The target is a DUF1653 domain-containing protein: MIKETAHDIVAGGIYQHYSGKQYRVIGVGRHSESLDEMVFYESLYNNSVGRLWCRPLPMWNEIVEVEGQKVPRFKFLFK

Starting nanobody, numbered sequentially along its chain: QVQLVESGGGVVQPGRSLRLSCAASGSISSFSAMGWYRQAPGKQRELVASILLIGDLTNYADSVKGRFTISRDNSKNTMYLQMNSLKPEDTAVYYCYAVRYSDNLPEGDEKTKYWGQGTQVTVSS

Computed backbone of the complex, before any changes:
Amino acid sequence: MIKETAHDIVAGGIYQHYSGKQYRVIGVGRHSESLDEMVFYESLYNNSVGRLWCRPLPMWNEIVEVEGQKVPRFKFLFK
Amino acid sequence: QVQLVESGGGVVQPGRSLRLSCAASGSISSFSAMGWYRQAPGKQRELVASILLIGDLTNYADSVKGRFTISRDNSKNTMYLQMNSLKPEDTAVYYCYAVRYSDNLPEGDEKTKYWGQGTQVTVSS
């Protein structure tokens, strides 16, 4: 399984979260105080909390276990 | 509230086939996973097959690999289990299940499992 890095994250790309929900990546930036790389993305579904999100790059690239199977937290679908 | 309704169970001879269906009251594209468990009398409920929405990844118990195939049809909101080359050991109540994550956070801060009522499969000569 290909592990994504900041250079491999596709701005404007559509990704599927392991829950099945889809997101569009806006881009990668840095937290202004910690300097941690952050992936910025938006929901492609309605939810009650918000539309715009961010998370640390290492968490974006994680392999997680879902129903006994190891899958990427986010899988690139298309641009 | 999600309702899952199984159908397709019955009594068949060894070596025959059955196809189980699990119809959902809502869109199955909203579930992160769906699948089948079975429970024979006096035994623990065991996973038979599952399918994840991410990547359409499937998983099968070793005892059914090569004989059973899980699939889904989003347009009919239905998941299927094709059971070929049935053996007496496959006799059990088969339960459809589904998993949904909460819509409140991208990661889903709450996981909810839903179960059908079960359908009996009996394989006997």
């Amino acid at each position: 399984m290909i592990k994504e890095t900041a250079h491999d994250i596709v701005a404007g790309g559509i990704y599927q979260h392991y829950s099945g929900k889809q997101y569009r990546v806006i881009g990668v930036g840095r937290h202004s105080e910690s300097l941690d790389e952050m992936v910025f993305y938006e929901s492609l579904y309605n939810n009650s909390v918000g539309r715009l999100w961010c998370r640390p790059l290492p968490m974006w690239n994680e392999i997680v276990e879902v129903e006994g199977q190891k899958v990427p937290r986010f899988k690139f679908l298309f641009k | 509230q999600v309702q899952l309704v199984e159908s397709g169970g019955g009594v068949v001879q060894p070596g025959r086939s059955l196809r189980l269906s699990c119809a959902a009251s809502g869109s199955i594209s909203s579930f992160s996973a769906m699948g089948w468990y079975r429970q024979a009398p006096g035994k623990q409920r065991e996973l038979v097959a599952s399918i994840l929405l991410i990547g359409d990844l499937t998983n099968y118990a070793d005892s059914v690999k090569g004989r059973f195939t899980i699939s889904r049809d989003n347009s009919k909101n239905t998941m299927y289990l094709q059971m070929n080359s049935l053996k007496p050991e496959d006799t059990a109540v088969y339960y459809c299940y589904a998993v949904r994550y909460s819509d409140n956070l991208p990661e889903g801060d709450e996981k909810t499992k839903y179960w059908g009522q079960g359908t009996q499969v009996t394989v006997s000569s």

All structures and binding effects here are computed rather than measured, and would need experiments to confirm them.

Q: Binder Leu57 grazes target Val71, and Asn59, also in CDR2, rests against target Gln69. Is L57A with N59L an upgrade?

A: No, a predicted downgrade, so the starting design remains the reference, the best so far. The variant cannot be placed reliably on the target, leaving the cause unclear.

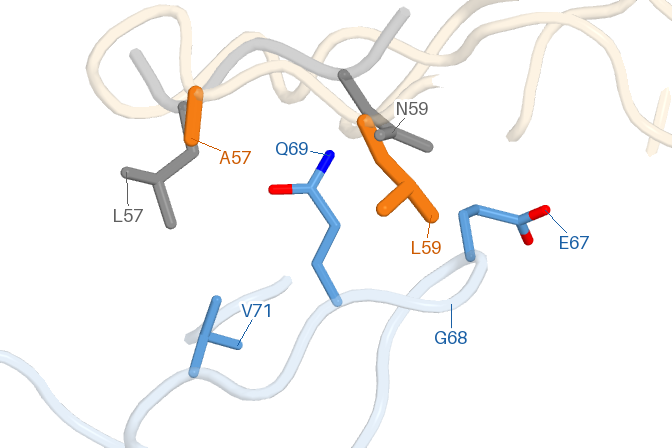
N59L and L57A near target Gln69 and Val71, with old side chains gray, new ones orange and target residues blue. The close-ups each come from a single predicted structure, whose polar contacts are dashed; the text counts only contacts that most of the models share.

Q: Thr58 in CDR2 brushes target Gln69, while Asp103 in CDR3 forms a salt bridge with target Lys21. Weaker or stronger: the binder with T58L and D103E?

A: Neither, as modelled, and the reference stands. Leu58 remains peripheral, while the longer Glu103 pairs with target Arg55 and hydrogen-bonds to target His17. Binder Pro106 and Glu107 each give up contact, perhaps cancelling the gain.

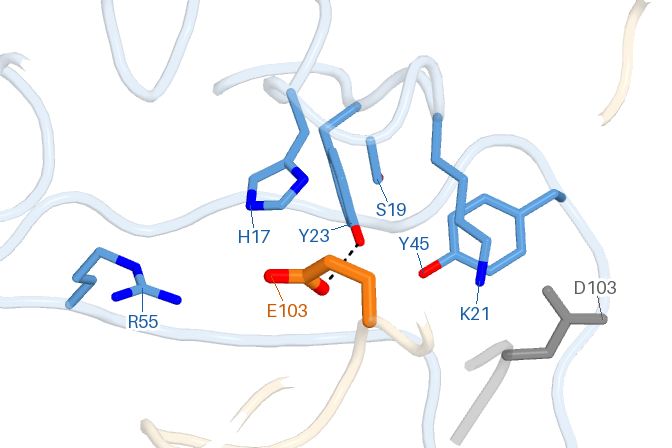
D103E near target His17, Lys21 and Arg55, with the old binder laid onto the new pose.

Q: Binder Gly55 skims target Gln16 and Lys75, while the binder's Ser102 backbone and Asp103 side chain hold target Lys21. True or false: combining G55L, S102V and D103N weakens binding.

A: True, predicted binding weakens. No dependable pose emerges. Neutral asparagine cannot keep the salt bridge, but either accompanying substitution could be responsible.

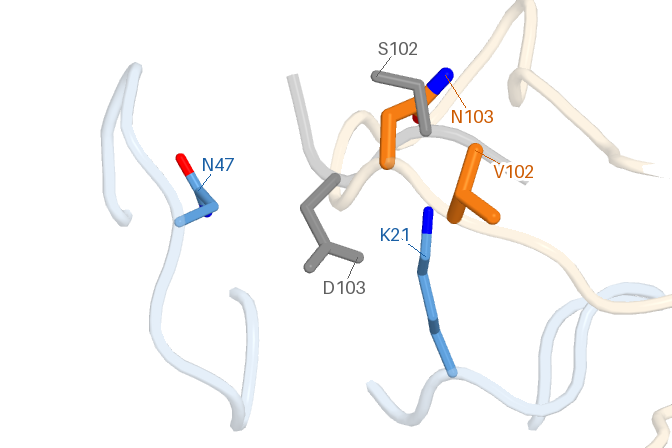
D103N and S102V near target Lys21 and Asn47.

Q: G55S and D103I replace the same marginal glycine and salt-bridging aspartate. How should this variant rank against the reference?

A: Below it in predicted binding. Its placement is uncertain. Lost charge may matter, as may the backbone freedom that glycine gives CDR2.

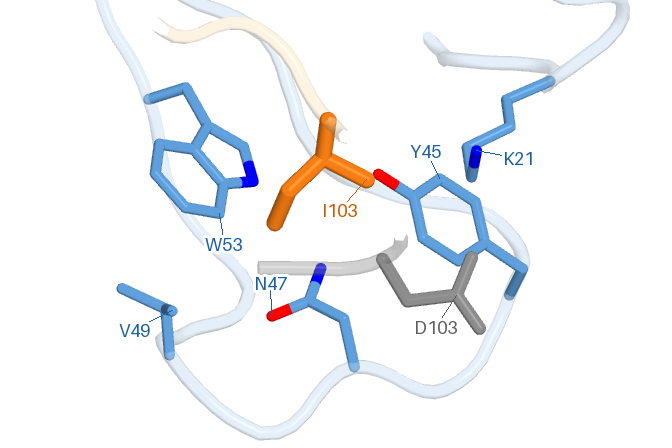
D103I near target Lys21 and Tyr45, with the variant laid onto the earlier pose.

Q: Binder Leu52 lies against target Val66, Glu67 and Gln69, the last also touched by binder Asn59. In which direction do L52F and N59L push binding?

A: Downward, by prediction. The modelled complex is too uncertain to interpret, though a rigid aromatic ring may fit this patch less well than leucine.

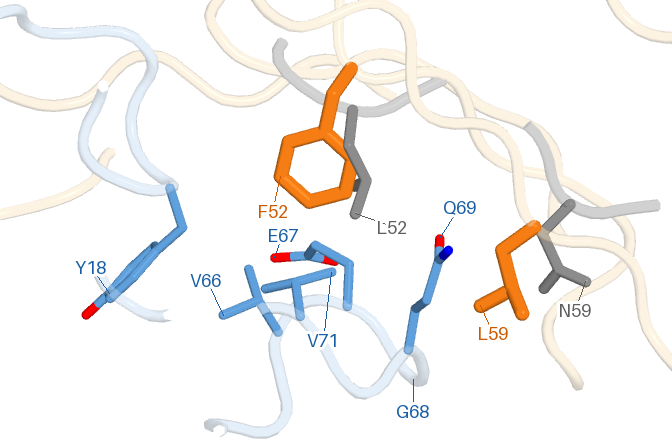
L52F and N59L near target Val66, Glu67 and Gln69.

Q: Ser32 in CDR1 touches target Ser19, and binder Ile54 meets target Tyr18, Val71 and Lys75. Binder Tyr101 covers target Tyr18 and Ser19, with a backbone hydrogen bond to Lys21. Is combining S32T, I54L and Y101M an upgrade?

A: No, a computed downgrade, with no trustworthy pose. Reshaping three side chains around target Tyr18 and Ser19 may spoil a close fit.

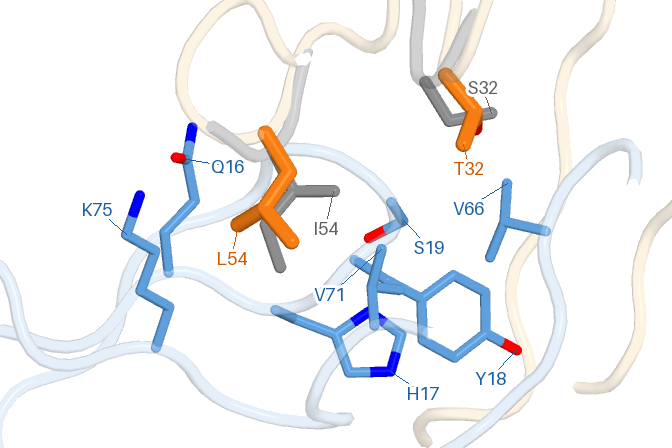
I54L and S32T near target Tyr18, Ser19 and Val71.

Q: Binder Val99 grazes target Glu67, while binder Glu107 forms salt bridges with target Arg55 and Arg73. Weaker or stronger: the binder with V99H and E107L?

A: Weaker, as predicted. The new contacts are unresolved, but leucine cannot balance the two arginines' positive charge, a plausible cost.

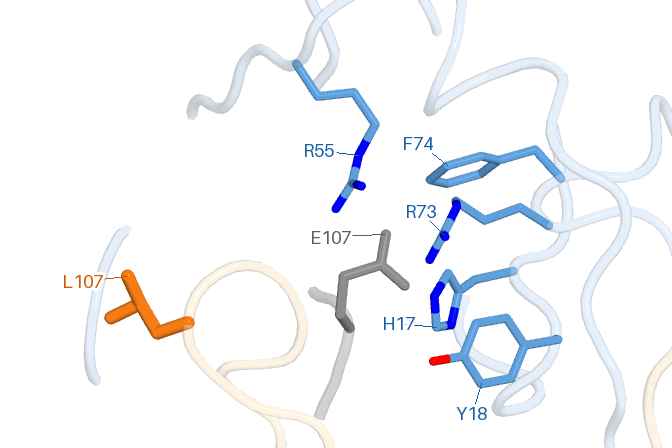
E107L near target Arg55 and Arg73, with the variant laid onto the earlier pose.

Q: Binder Leu52 covers the target's Val66 patch, binder Leu53 touches target Gly20, and binder Gly55 skims target Gln16 and Lys75. True or false: combining L52Q, L53Q and G55E weakens binding.

A: True, binding is expected to weaken. No clear arrangement emerges, though polar glutamine may serve the valine patch poorly.

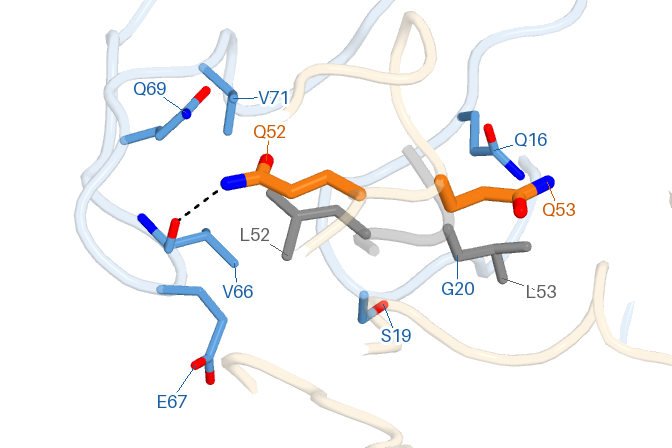
L52Q and L53Q near target Gly20, Val66 and Gln69.

Q: Binder Tyr101 covers target Tyr18 and Ser19, and binder Pro106 nestles against target Tyr23, Tyr41 and Trp53. How should the variant with Y101G and P106R rank?

A: Below the reference in computed binding. Its position is unsettled. Removing both rings probably sacrifices nonpolar contact and loosens CDR3.

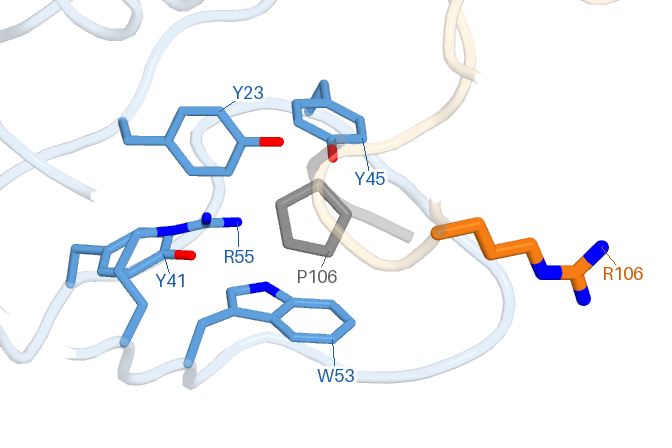
P106R near target Tyr23, Tyr41 and Trp53, with the variant laid onto the earlier pose.

Q: In CDR3, Asn104 hydrogen-bonds to target Ser48, and Lys113 only just reaches target Glu67. In which direction do N104R and K113R push binding?

A: Upward, by prediction, making this the new reference. Arg104 brushes target Asn47, Ser48 and Val49, while Arg113 forms a salt bridge with target Glu67, probably helped by arginine's reach. Binder Leu57 also settles against target Gln69, and binder Asp103 against target Tyr45.

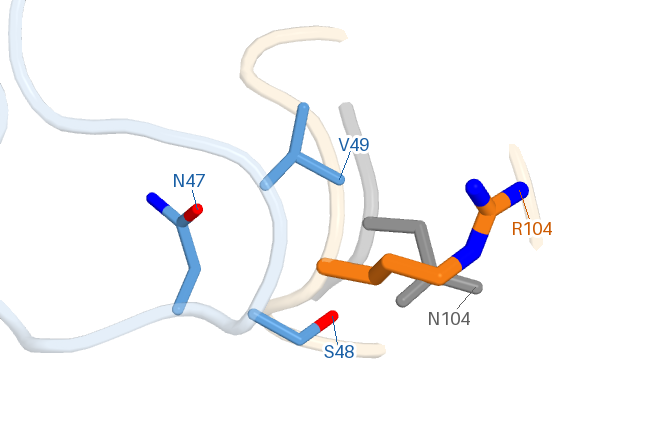
N104R near target Asn47, Ser48 and Val49.

Q: Binder Leu57, Asp103 and Arg113 now meet target Gln69, Tyr45 and Glu67, respectively. Is combining L57I, D103S and R113K an upgrade?

A: No, a predicted downgrade. Ile57 shifts to target Val71, and Ser103 stays against target Tyr45. Lys113 loses the salt bridge, which suggests, without proving, that the arginine matters.

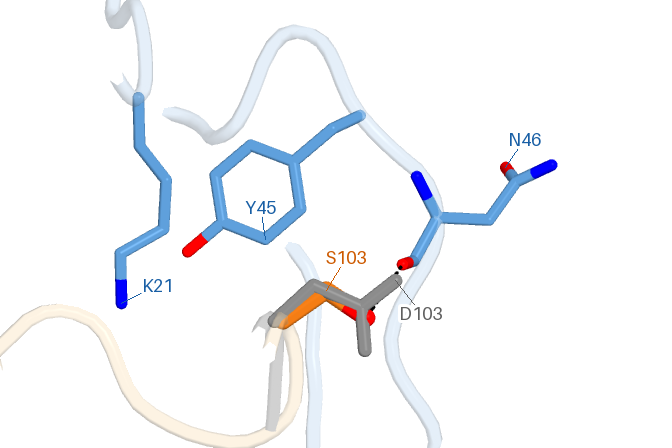
D103S near target Lys21, Tyr45 and Asn46.

Q: Binder Ser32 touches target Ser19, while Arg100 in CDR3 has no lasting target contact. Weaker or stronger: the binder with S32A and R100I?

A: Stronger, as modelled, and both substitutions are kept. Ala32 still touches target Ser19 and Ile100 finds no steady partner, so the contacts do not explain the gain.

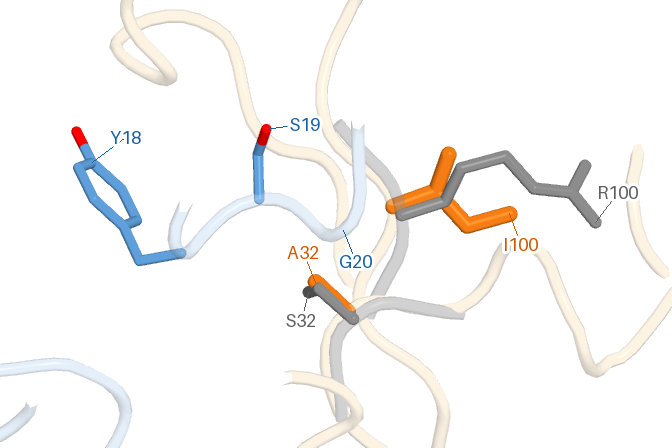
S32A and R100I with target Tyr18, Ser19 and Gly20.

Q: Binder Leu53 touches target Gly20, and binder Asp103 touches target Tyr45. Binder Glu107 engages target His17, Tyr18, Arg55 and Arg73. True or false: combining L53S, D103G and E107D weakens binding.

A: False, predicted binding strengthens, and all three join the reference. Ser53 hydrogen-bonds to target Gln16, Gly103 loses steady contact, and Asp107 keeps both salt bridges. Binder Val99 also settles against target Glu67. The new polar bond and shorter acid may fit better, but neither is tested alone.

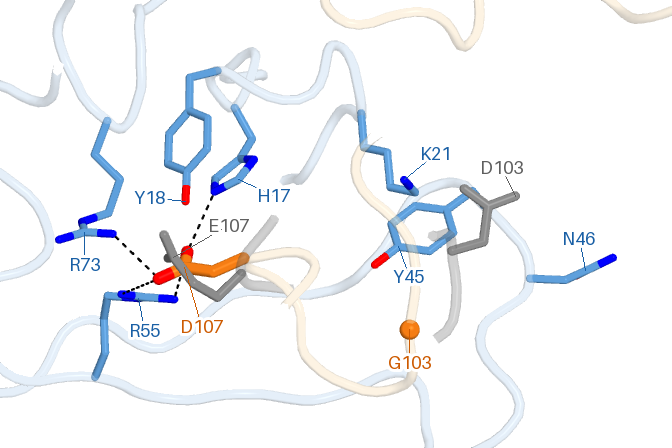
E107D and D103G near target Tyr45, Arg55 and Arg73.

Q: Binder Ala32 sits against target Ser19, and binder Leu57 against target Gln69. How should the variant with A32L and L57F rank?

A: Far below the reference in predicted binding. Leu32 extends to target Val66 and Glu67, while Phe57 moves to target Val71 and Pro72. Binder Leu52 loses target Val66 and binder Val99 loses target Glu67, suggesting that added bulk displaces useful contacts.

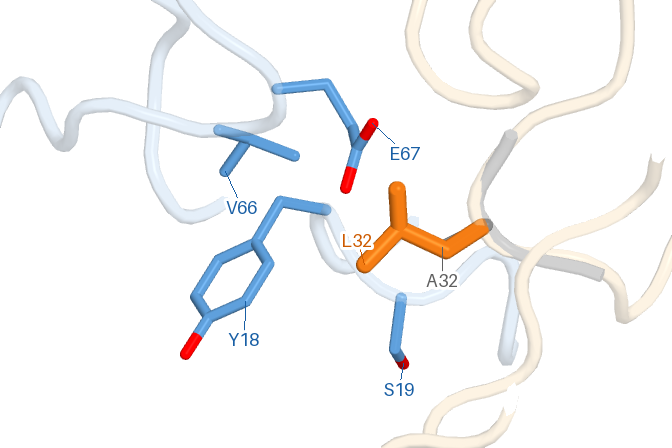
A32L near target Ser19, Val66 and Glu67.

Q: Binder Tyr97 grazes target Glu67, and binder Tyr101 engages target Tyr18, Ser19 and Lys21. In which direction do Y97I and Y101W push binding?

A: Sharply downward, as computed. Ile97 has no steady target contact. Trp101 still covers target Tyr18 and Ser19 but loses the backbone hydrogen bond to Lys21, perhaps because its larger ring shifts the loop.

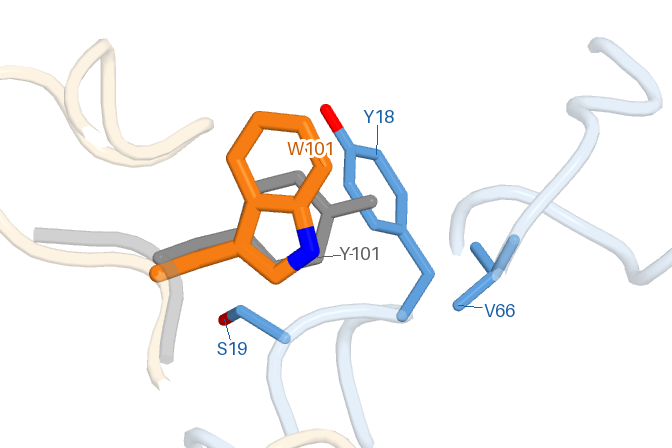
Y101W near target Tyr18, Ser19 and Val66.

Q: Phe31 in CDR1 brushes target Ser19, while Leu105 in CDR3 has no persistent target contact. Is F31I with L105R an upgrade?

A: Yes, a predicted upgrade, and both carry forward. Neither new side chain makes much contact, but binder Ser30 and Ala32 gain hydrogen bonds to the backbone of target Ser19. The smaller Ile31 may let CDR1 settle closer.

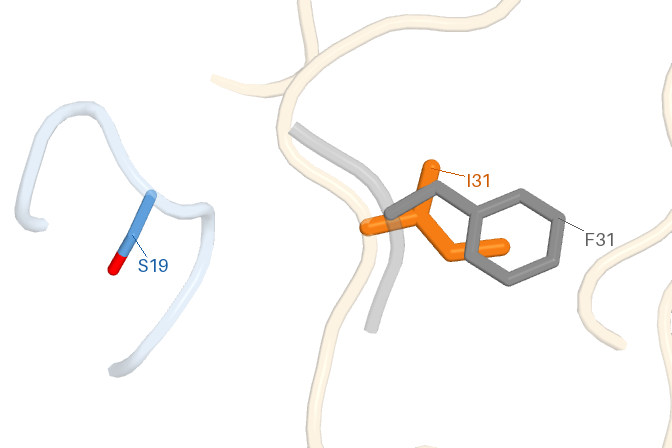
F31I near target Ser19.

Q: Binder Leu52 meets target Val66, Glu67 and Gln69, binder Tyr101 engages target Tyr18, Ser19 and Lys21, and binder Pro106 rests on target Tyr23 and Trp53. Weaker or stronger: the binder with L52M, Y101M and P106F?

A: Much weaker, by prediction. Met52 loses target Glu67, Met101 loses the bond to target Lys21, and Phe106 leaves proline's aromatic partners for target Lys21 and Tyr45. Binder Ala32 also releases target Ser19, suggesting that the disturbance spreads.

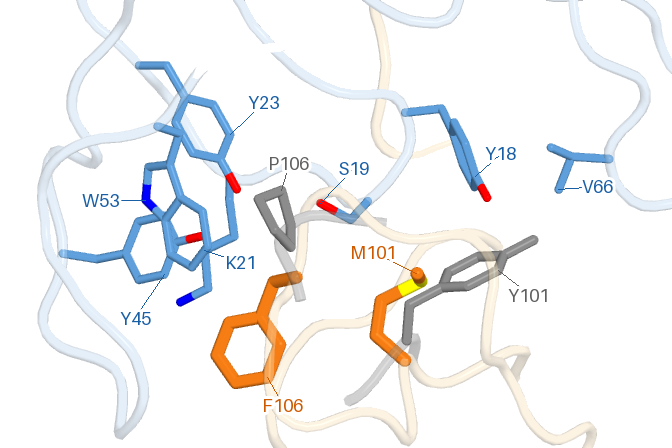
P106F and Y101M near target Tyr18, Lys21, Tyr23, Tyr45 and Trp53.

The best design carries F31I, S32A, L53S, R100I, D103G, N104R, L105R, E107D and K113R. Its interface is confidently modelled, and it is predicted to bind far better than the start.

Final sequence: QVQLVESGGGVVQPGRSLRLSCAASGSISSIAAMGWYRQAPGKQRELVASILSIGDLTNYADSVKGRFTISRDNSKNTMYLQMNSLKPEDTAVYYCYAVIYSGRRPDGDEKTRYWGQGTQVTVSS

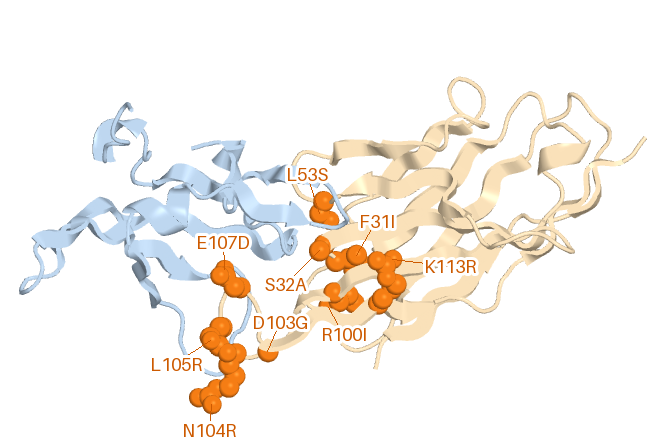
The whole final complex, target pale blue and binder pale orange, with side chains that differ from the start as orange spheres.

The predictions favor matched charges: an acid at binder position 107 for target Arg55 and Arg73, and arginine at 113 for target Glu67. They also favor keeping the binder's close-fitting side chains: Leu52 against target Val66, Ile54 and Tyr101 around target Tyr18, and Pro106 against target Tyr23 and Trp53. Small residues at binder positions 30, 32 and 53 appear to suit the target stretch from Gln16 to Gly20, while position 103 can do without its acid.

They disfavor bulk at binder position 32, loss of charge at 107, and replacement of Leu52, Tyr101 or Pro106. Because every trial combines substitutions, each preference for a single position remains an inference.